# Tuning a helical minibinder against a pyridoxamine 5'-phosphate oxidase family protein

The target was an Actinomycetes protein of the pyridoxamine 5'-phosphate oxidase family, possibly a single domain of it. The site comprised a loop, the short helix following it, and neighbouring strands.

Target sequence: MSERSPYVEPLTLPPEYGTVRTTLSWEDVASRLSAAPRYWLATVRADGRPHAVPVDGLWEGDCFWFGGSAVTVHHANLIGNGRVAVHTEDAMAPVIVEGVAQLITASADQAETLAAGSRAKYGYGDSAVYRSPVWRVTPQRVLAWTKFPTDATRFVFAD

The binder had 63 residues, arranged in three helices after an N-terminal loop.

Starting sequence: MDNEDPTDEEVKERLAEIYKHFLGASAESQANMIAHLESTYKNDPRPEIKEMLELMKAVEAAR

Computed backbone of the complex, before any changes:
């Protein structure tokens, strides 16, 4: 295992929610992020109101990558406030990423990897797309479970 | 995956919000914002986007 692993701990819960008895591995949770077909993206408007929208995207290199039009609500929100949450579709067994979005241009090698991933997952995208700016979400924390509260786990990423 | 096709008024409002943050952004951030809006214009050639690009590029050039 050559990639950096986050710090893993049981989720701290109010006593009335039950007891965490085990933790998930980051490898399994990252696999669930990669395999998810689509994601919910939560952003904050300039006036503080929340916004949520489904997006296509890729979990790659321990970051979440997505593109799209510069004139969408979530783009404007992220330009003003990069704090973001990204989560999978199933609320019974979620993966919830909290992090910071940056508008960046991928390197040539990264663009090729992302384009290959997008084509495999969605049937579209080429490296030129990723050689233009796209959003990269760097995780700070990830919450996940498969059976709440038994395996509710927090993953903490260093800066 | 964008969910909605915005009205001209909605586009203007979002561009105005982007512009406020553009003015205070680093040179690198400004370049990325311009490049991203250029990519958007290529796929959705609204005159409001073109006008904003001209303004942003003029601001960048005056630095």
């Amino acid at each position: 295992m050559s990639e950096r692993s986050p710090y893993v701990e049981p989720l701290t819960l109010p006593p009335e929610y039950g007891t965490v008895r085990t933790t998930l591995s980051w490898e399994d949770v990252a696999s669930r992020l990669s395999a998810a077909p689509r994601y919910w993206l939560a952003t904050v408007r300039a006036d503080g109101r929340p916004h949520a929208v489904p997006v296509d995207g890729l979990w790659e290199g321990d970051c979440f990558w997505f593109g799209g039009s510069a004139v969408t609500v979530h783009h404007a929100n992220l330009i003003g406030n990069g704090r973001v949450a990204v989560h999978t579709e199933d609320a019974m067994a979620p993966v919830i990423v909290e992090g910071v979005a940056q508008l960046i241009t991928a390197s040539a090698d990264q663009a090729e990897t992302l384009a290959a991933g997008s084509r495999a997952k969605y049937g579209y995208g080429d490296s030129a797309v990723y050689r233009s700016p796209v959003w990269r979400v760097t995780p700070q924390r990830v919450l996940a479970w498969t059976k709440f509260p038994t395996d509710a786990t927090r993953f903490v990423f260093a800066d | 995956m964008d969910n909605e096709d915005p009205t001209d008024e909605e586009v203007k409002e979002r561009l105005a919000e982007i512009y406020k943050h553009f003015l205070g952004a680093s040179a690198e951030s400004q370049a990325n914002m311009i490049a991203h809006l250029e990519s958007t214009y290529k796929n959705d050639p609204r005159p409001e986007i073109k006008e904003m690009l001209e303004l942003m590029k003029a601001v960048e050039a005056a630095r």

All structures were computed, and every gain or loss in binding reflects how a model rated the interface, not a measurement. Each mutant was built on and compared with the parent, the best design up to that point. Changes always refer to the binder.

## 1. Thr40→Leu

The Thr40→Leu mutant's predicted affinity fell sharply, and the parent was kept. Thr40, in helix 2, had rested against the target's Ser69 and Ala70 and hydrogen-bonded to the Ala70 backbone. The mutant could not be placed reliably on the target. Leucine is larger and lacks a hydroxyl, so it may have both crowded the loop and forfeited the bond.

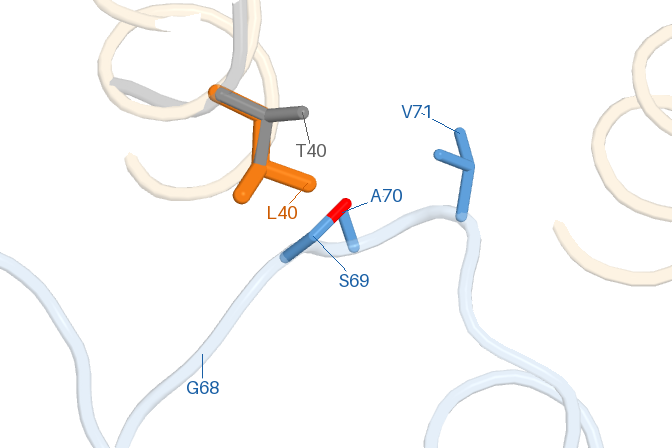
Thr40→Leu laid onto the parent's pose beside Ser69 and Ala70, with the old side chain gray, the new one orange and target residues blue. Dashes in these pictures mark polar contacts in a single prediction; some don't hold up in repeat predictions, and the text doesn't count them.

## 2. Leu15→Tyr + Asn32→Tyr

There was reason to expect that Leu15→Tyr + Asn32→Tyr made binding much weaker, and both changes were dropped. Leu15, in helix 1, had touched the target's Val71. Asn32, in helix 2, had hydrogen-bonded to the target's Thr105 and Leu103 backbone while lying against Pro133. No dependable binding pose emerged. Either ring might have been too bulky, and tyrosine could hardly have reproduced the bonds of a compact amide.

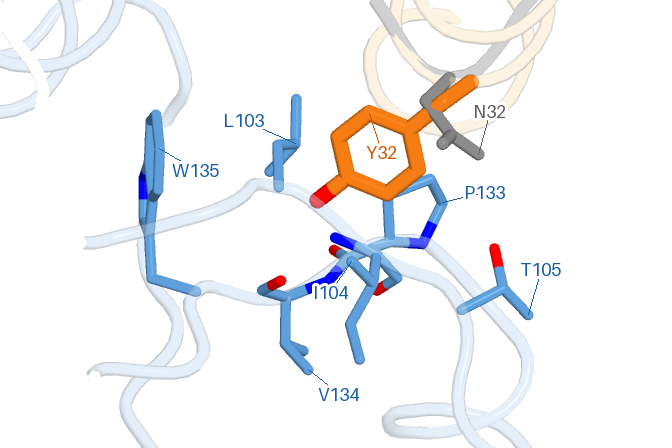
Asn32→Tyr laid onto the parent's pose near the target's Leu103, Thr105 and Pro133.

## 3. Asp2→Glu + Arg14→Tyr

Asp2→Glu + Arg14→Tyr gave what was likely a poorer binder than the parent in the model, and was discarded. Asp2 had only grazed the target, and Glu2 made no lasting contact. In helix 1, Tyr14 kept the arginine's packing against the target's Val73 and Ala76 and added Val71 and Thr72, but lost its hydrogen bond to the Val71 backbone. That bond may have been worth more than the extra packing, although Glu2 could have contributed to the decline.

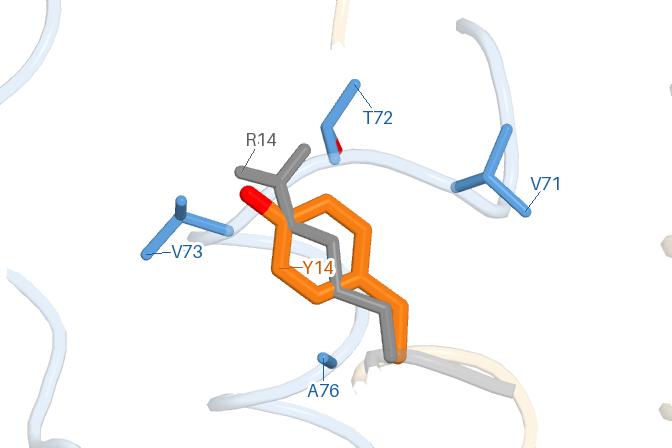
Arg14→Tyr beside the target's Val71, Thr72, Val73 and Ala76.

## 4. His36→Phe

With His36→Phe, predicted binding came out stronger, and this mutant became the parent. His36, in helix 2, had sat among the target's Ala70, His75, Leu103 and Pro133, hydrogen-bonding to His75 and the Gly68 backbone. Phenylalanine gave up those bonds and the Pro133 contact, but packed against the target's Gly68, Ser69, Ala70, His75, Leu103, Val134 and Trp135. The binder's Val11 also replaced Leu15 against the target's Val71.

The pocket apparently valued a broad nonpolar ring above hydrogen bonds. Burying a polar group means stripping away its water, a cost that its new bonds do not always repay.

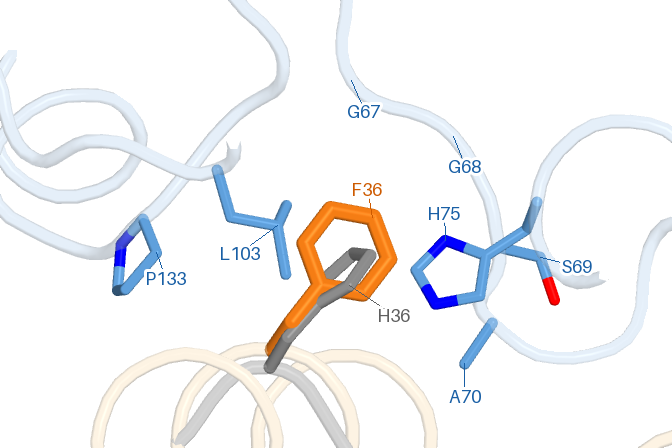
His36→Phe among the target's Gly68, Ala70, His75, Leu103 and Pro133.

## 5. Asn3→Tyr

Where Asn3→Tyr was made, computed affinity was preserved, and the parent stood. Asn3, in the N-terminal loop, had brushed the target's Val53, Thr72 and His74, whereas tyrosine settled against Val53. A contact made from a presumably mobile terminus seemed to add little.

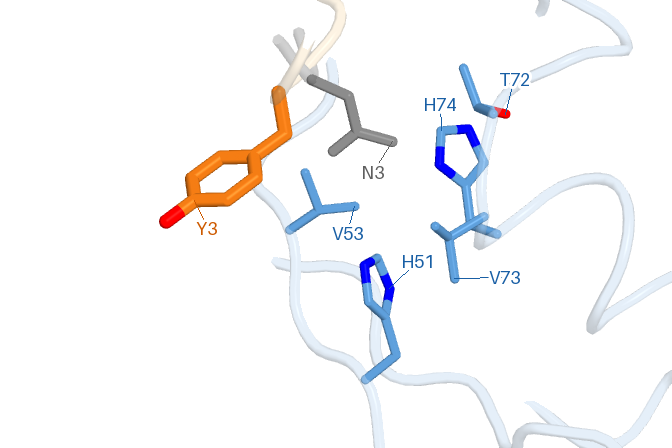
Asn3→Tyr near the target's Val53, Thr72 and His74.

## 6. His21→Arg + Ile49→Gln

The His21→Arg + Ile49→Gln mutant's modelled affinity decreased greatly, and it was set aside. His21, in helix 1, had covered the target's Ile79 and Gly80, while Ile49, in helix 3, had touched its Val71. The mutant had no convincing pose. Both changes put flexible polar side chains against nonpolar surfaces, but their effects could not be separated.

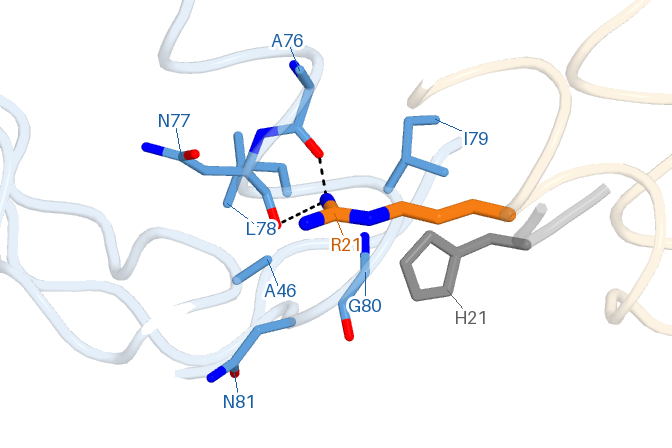
His21→Arg near the target's Ala76, Ile79 and Gly80.

## 7. Asn3→Tyr + Glu17→Tyr

Asn3→Tyr + Glu17→Tyr was expected to make binding stronger, and both changes entered the parent. Tyr3 lay against the target's Val53 and Pro54. In helix 1, Glu17 had scarcely reached the target's Ala46, but Tyr17 spread across Ala46, Ala76 and Gly80. Such small residues leave a shallow surface that a flat ring can cover. Since Asn3→Tyr alone had made no difference, Tyr17 was the likelier source of the gain, though the two might have cooperated.

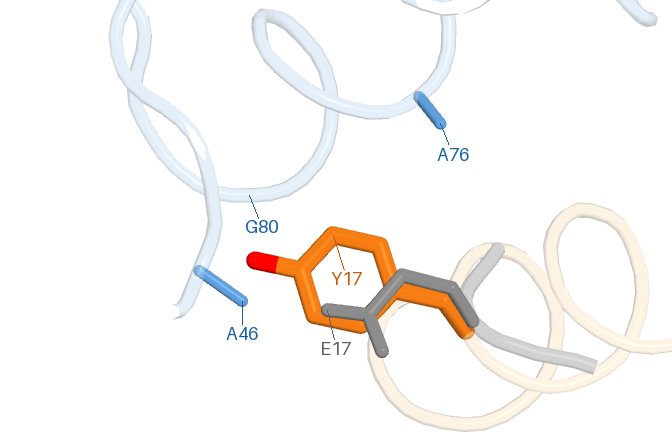
Glu17→Tyr beside the target's Ala46, Ala76 and Gly80.

## 8. Glu48→Ala + Glu60→Asp

Glu48→Ala + Glu60→Asp yielded a binder predicted to be on par with the parent, which was retained. Neither helix 3 position engaged the target before or after. The binder's Phe36 regained contact with the target's Pro133, without evident benefit.

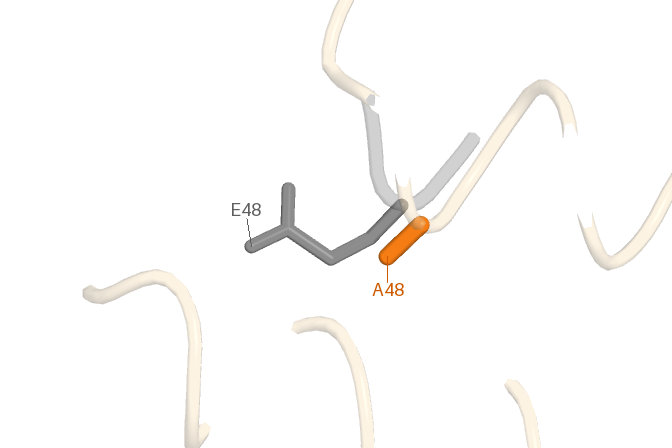
Glu48→Ala, with no target residue close enough to be drawn.

## 9. Arg14→Phe + Thr40→Arg

With Arg14→Phe + Thr40→Arg, computed binding came out far weaker, and neither change was kept. Arg14 and Thr40 had hydrogen-bonded to the backbone of the target's Val71 and Ala70, respectively, and without them the pose was uncertain. Phenylalanine cannot make such a side-chain bond, and arginine was probably too long for the threonine's place. The result agreed with mutants 1 and 3 without showing which change cost more.

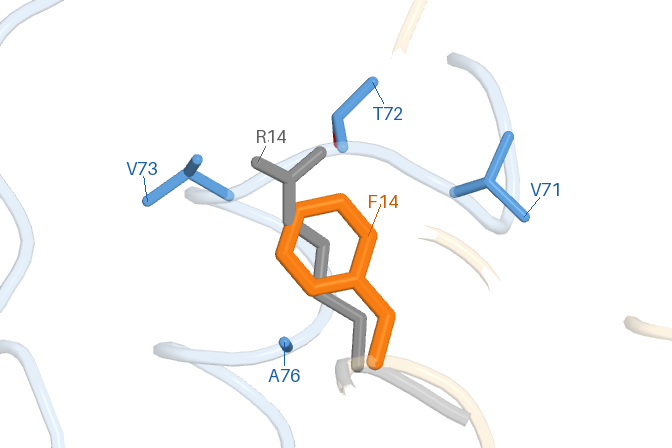
Arg14→Phe near the target's Val71, Val73 and Ala76.

## 10. Ile18→Leu + His21→Val

Where Ile18→Leu + His21→Val was introduced, predicted affinity dropped steeply, so the parent remained. In helix 1, Ile18 had packed against the target's His75, Ala76 and Ile79, and His21 against Ile79 and Gly80. Both replacements reached only Ile79. The binder's Arg14 also lost the target's Ala76, while Leu15 returned to its Val71. Nonpolar character was evidently not enough when the new shapes covered less of the target helix.

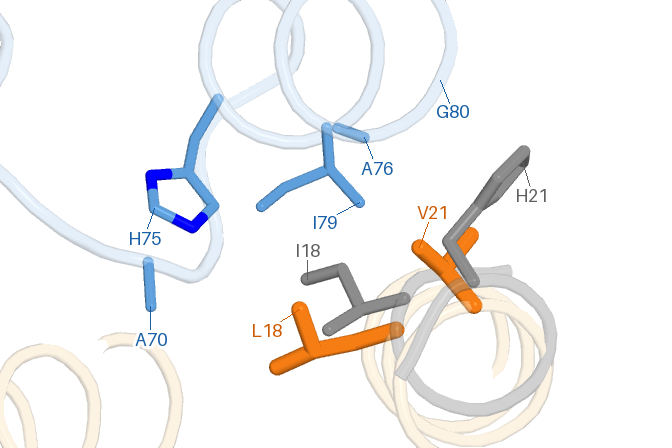
Ile18→Leu + His21→Val facing the target's His75, Ala76, Ile79 and Gly80.

## 11. Asn32→Ser + Phe36→Leu

The Asn32→Ser + Phe36→Leu mutant's expected affinity decreased, and it was not pursued. Ser32 still touched the target's Pro133 but, being shorter, missed the hydrogen bond to its Leu103 backbone. Leu36 kept the target's Ala70, His75 and Leu103 while losing Gly68, Ser69 and Trp135. The missing bond, an underfilled pocket or both could have been responsible.

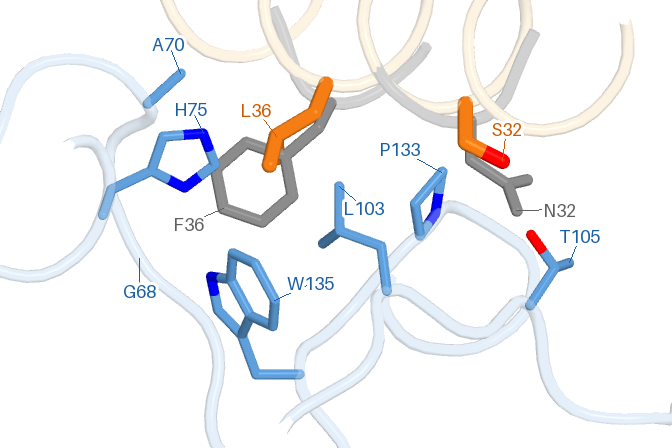
Asn32→Ser + Phe36→Leu near the target's Ala70, His75, Leu103 and Pro133.

## 12. Tyr3→Phe + Ile49→Glu

The prediction suggested that Tyr3→Phe + Ile49→Glu made binding neither stronger nor weaker, and the parent stayed. Phe3 held the target's Pro54 but lost Val53, and Glu49 touched its Val71 as isoleucine had. Position 49 thus appeared to accept even a charge, which cast suspicion on His21→Arg in mutant 6.

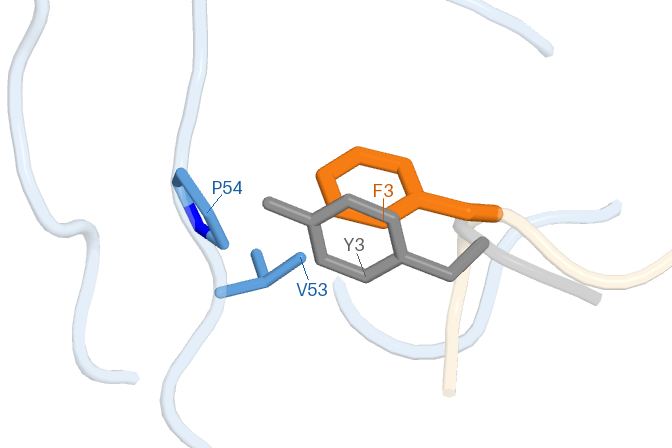
Tyr3→Phe beside the target's Val53 and Pro54.

## 13. Met1→Gln + Tyr3→Phe

Met1→Gln + Tyr3→Phe produced a likely equal of the parent in the model, and was not adopted. Gln1 lost methionine's faint contact with the target's Pro54, while Phe3 lay on Val53 and Pro54 just as tyrosine had. The hydroxyl at position 3 again seemed dispensable.

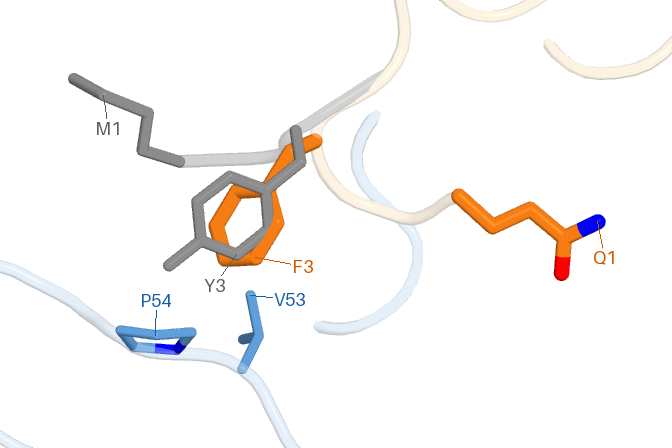
Met1→Gln + Tyr3→Phe with the target's Val53 and Pro54.

## 14. Ile18→Gln + Ser39→Ala

With Ile18→Gln + Ser39→Ala, modelled binding came out stronger, and the pair was carried forward. Gln18 preserved the isoleucine's packing on the target's Ala76 and Ile79 and formed hydrogen bonds to its His75 and Ala70 backbone. Position 39, in helix 2, made no steady contact as either residue.

Glutamine offers a nonpolar stem and a polar tip, well suited to a spot where hydrophobic surface adjoins hydrogen-bonding groups. That was a plausible explanation, but alanine may also have helped by stabilizing its helix, and neither change was tested alone.

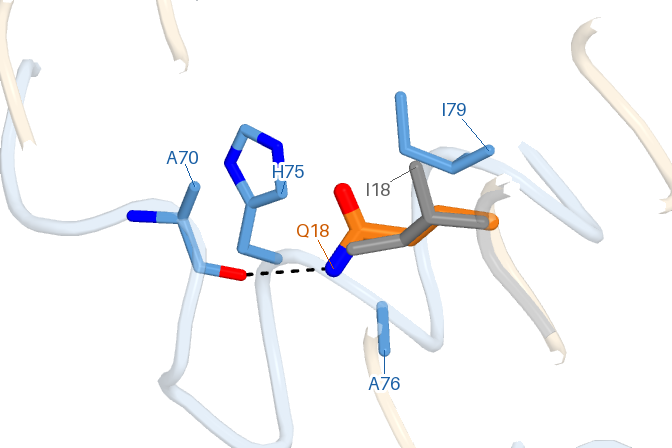
Ile18→Gln among the target's Ala70, His75, Ala76 and Ile79.

## 15. Gln18→Ile + Phe36→Glu

Where Gln18→Ile + Phe36→Glu was made, computed affinity plunged, and the parent was kept. Ile18 lost the glutamine's hydrogen bonds and touched only the target's Ile79. Glu36 hydrogen-bonded to the target's His75 but no longer covered Gly68 and Ser69, and the binder's Val11 left the target's Val71. Burying a carboxylate beside the target's Leu103 and Pro133 was probably costly, on top of any loss at position 18.

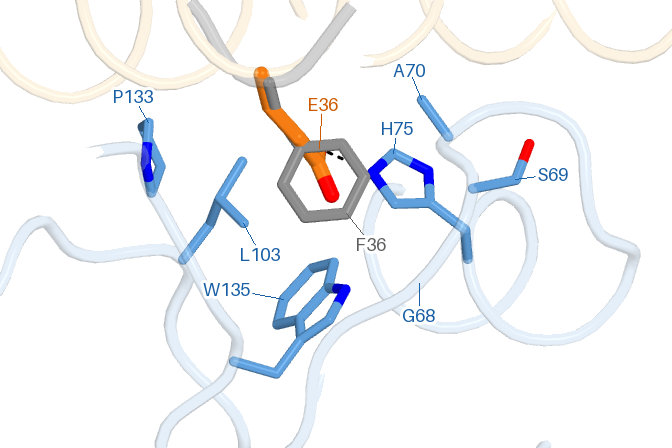
Phe36→Glu among the target's Ala70, His75, Leu103 and Pro133.

## 16. Tyr17→Glu + Gln18→Ile

The Tyr17→Glu + Gln18→Ile mutant's predicted affinity decreased, and these reversions were abandoned. Glu17 merely skimmed the target's Ala46, leaving the ring's former surface uncovered, and Ile18 packed on its His75 and Ala76 without hydrogen bonds. The binder's Asn32 also lost its bond to the target's Thr105, and Phe36 traded Pro133 for Trp135. This supported the joint value of Tyr17 and Gln18 without apportioning it.

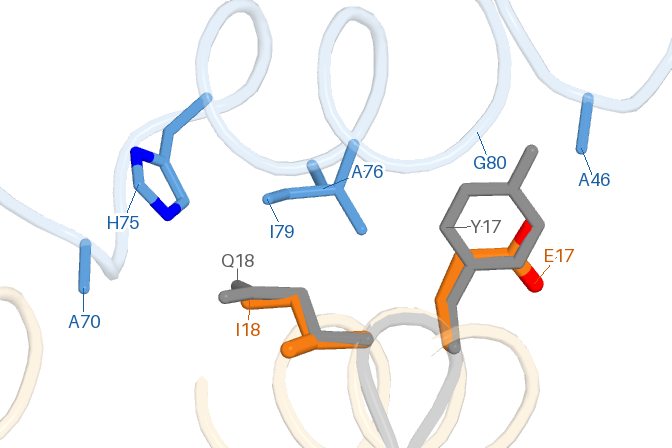
Tyr17→Glu + Gln18→Ile facing the target's Ala46, His75, Ala76 and Gly80.

## 17. Glu48→Pro + Leu55→Ala

There was reason to expect that Glu48→Pro + Leu55→Ala left binding much as it was, so the parent stood. Both helix 3 positions stayed clear of the target. Proline often disrupts helices, but is usually tolerated in the first turn, where position 48 lay.

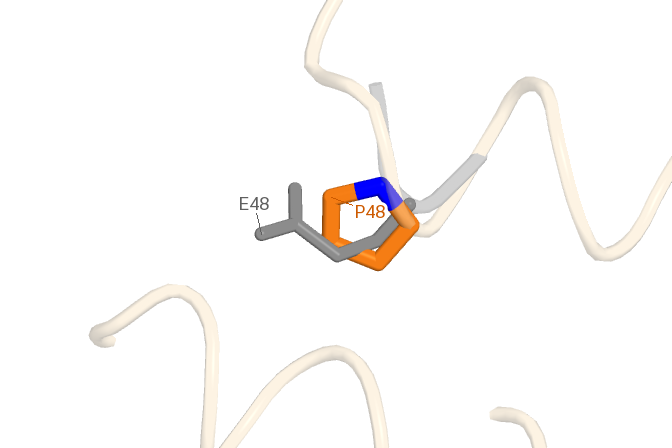
Glu48→Pro, with no target residue within drawing range.

## 18. Pro47→Glu + Glu48→Pro

Pro47→Glu + Glu48→Pro gave a binder modelled as level with the parent, and was not taken up. The swap moved a proline one step along the start of helix 3, where neither arrangement engaged the target.

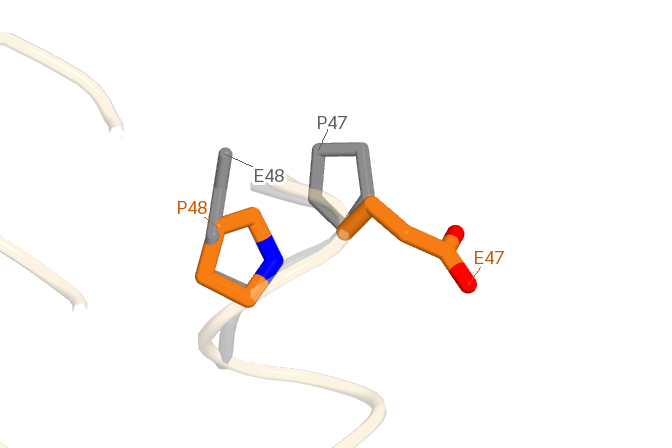
Pro47→Glu + Glu48→Pro, with no target residue near enough to show.

## 19. Pro47→Glu + Leu55→Ala

With Pro47→Glu + Leu55→Ala, predicted binding came out about equal to that of the parent, which was retained. Neither position had steady contact with the target in either form, so the interface was presumably undisturbed.

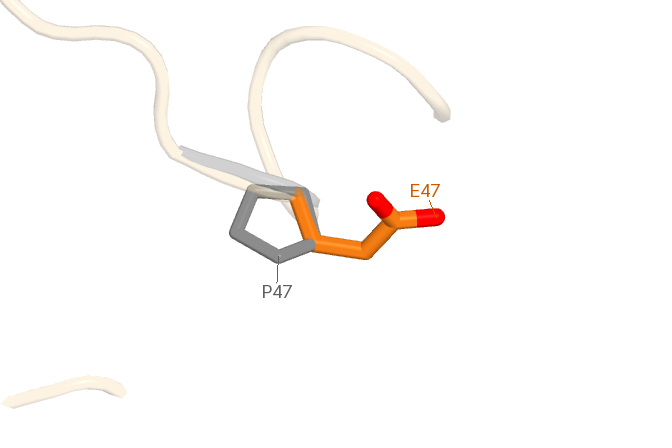
Pro47→Glu, with no target residue close enough to appear.

## What the target favored

The best design was mutant 14, carrying Asn3→Tyr + Glu17→Tyr + Ile18→Gln + His36→Phe + Ser39→Ala. It was predicted to bind far better than the starting design, with a confidently modelled interface.

Final sequence: MDYEDPTDEEVKERLAYQYKHFLGASAESQANMIAFLEATYKNDPRPEIKEMLELMKAVEAAR

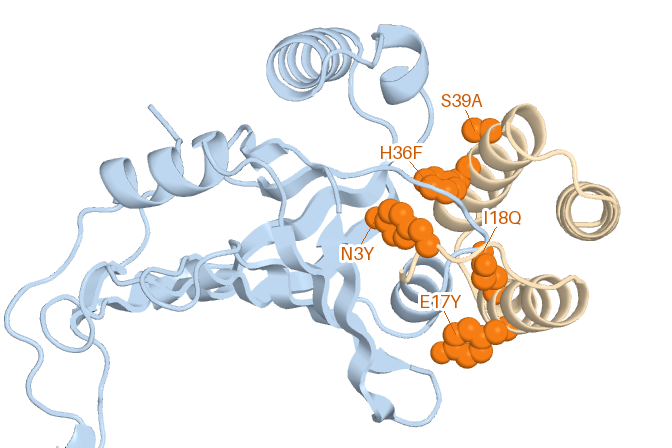
The final complex, with the target pale blue, the binder pale orange and side chains that differ from the start as orange spheres.

Binder helices 1 and 2 carried the interface. The clearest predicted preference was for a nonpolar aromatic ring at position 36, in the pocket formed by the target's Ala70, His75 and Leu103. Largely on the evidence of paired changes, the predictions also favored a flat ring at 17, a side chain at 18 able both to pack and to hydrogen-bond, and histidine at 21 over the target's Ile79 and Gly80. They favored keeping Arg14, Asn32 and Thr40, each hydrogen-bonded to the target backbone.

The N-terminal positions and those tested in helix 3 appeared permissive, but offered little on their own. The predictions argued against replacing the backbone-bonding residues with bulky or nonpolar ones, uncovering the target helix, and putting a smaller or charged side chain at position 36.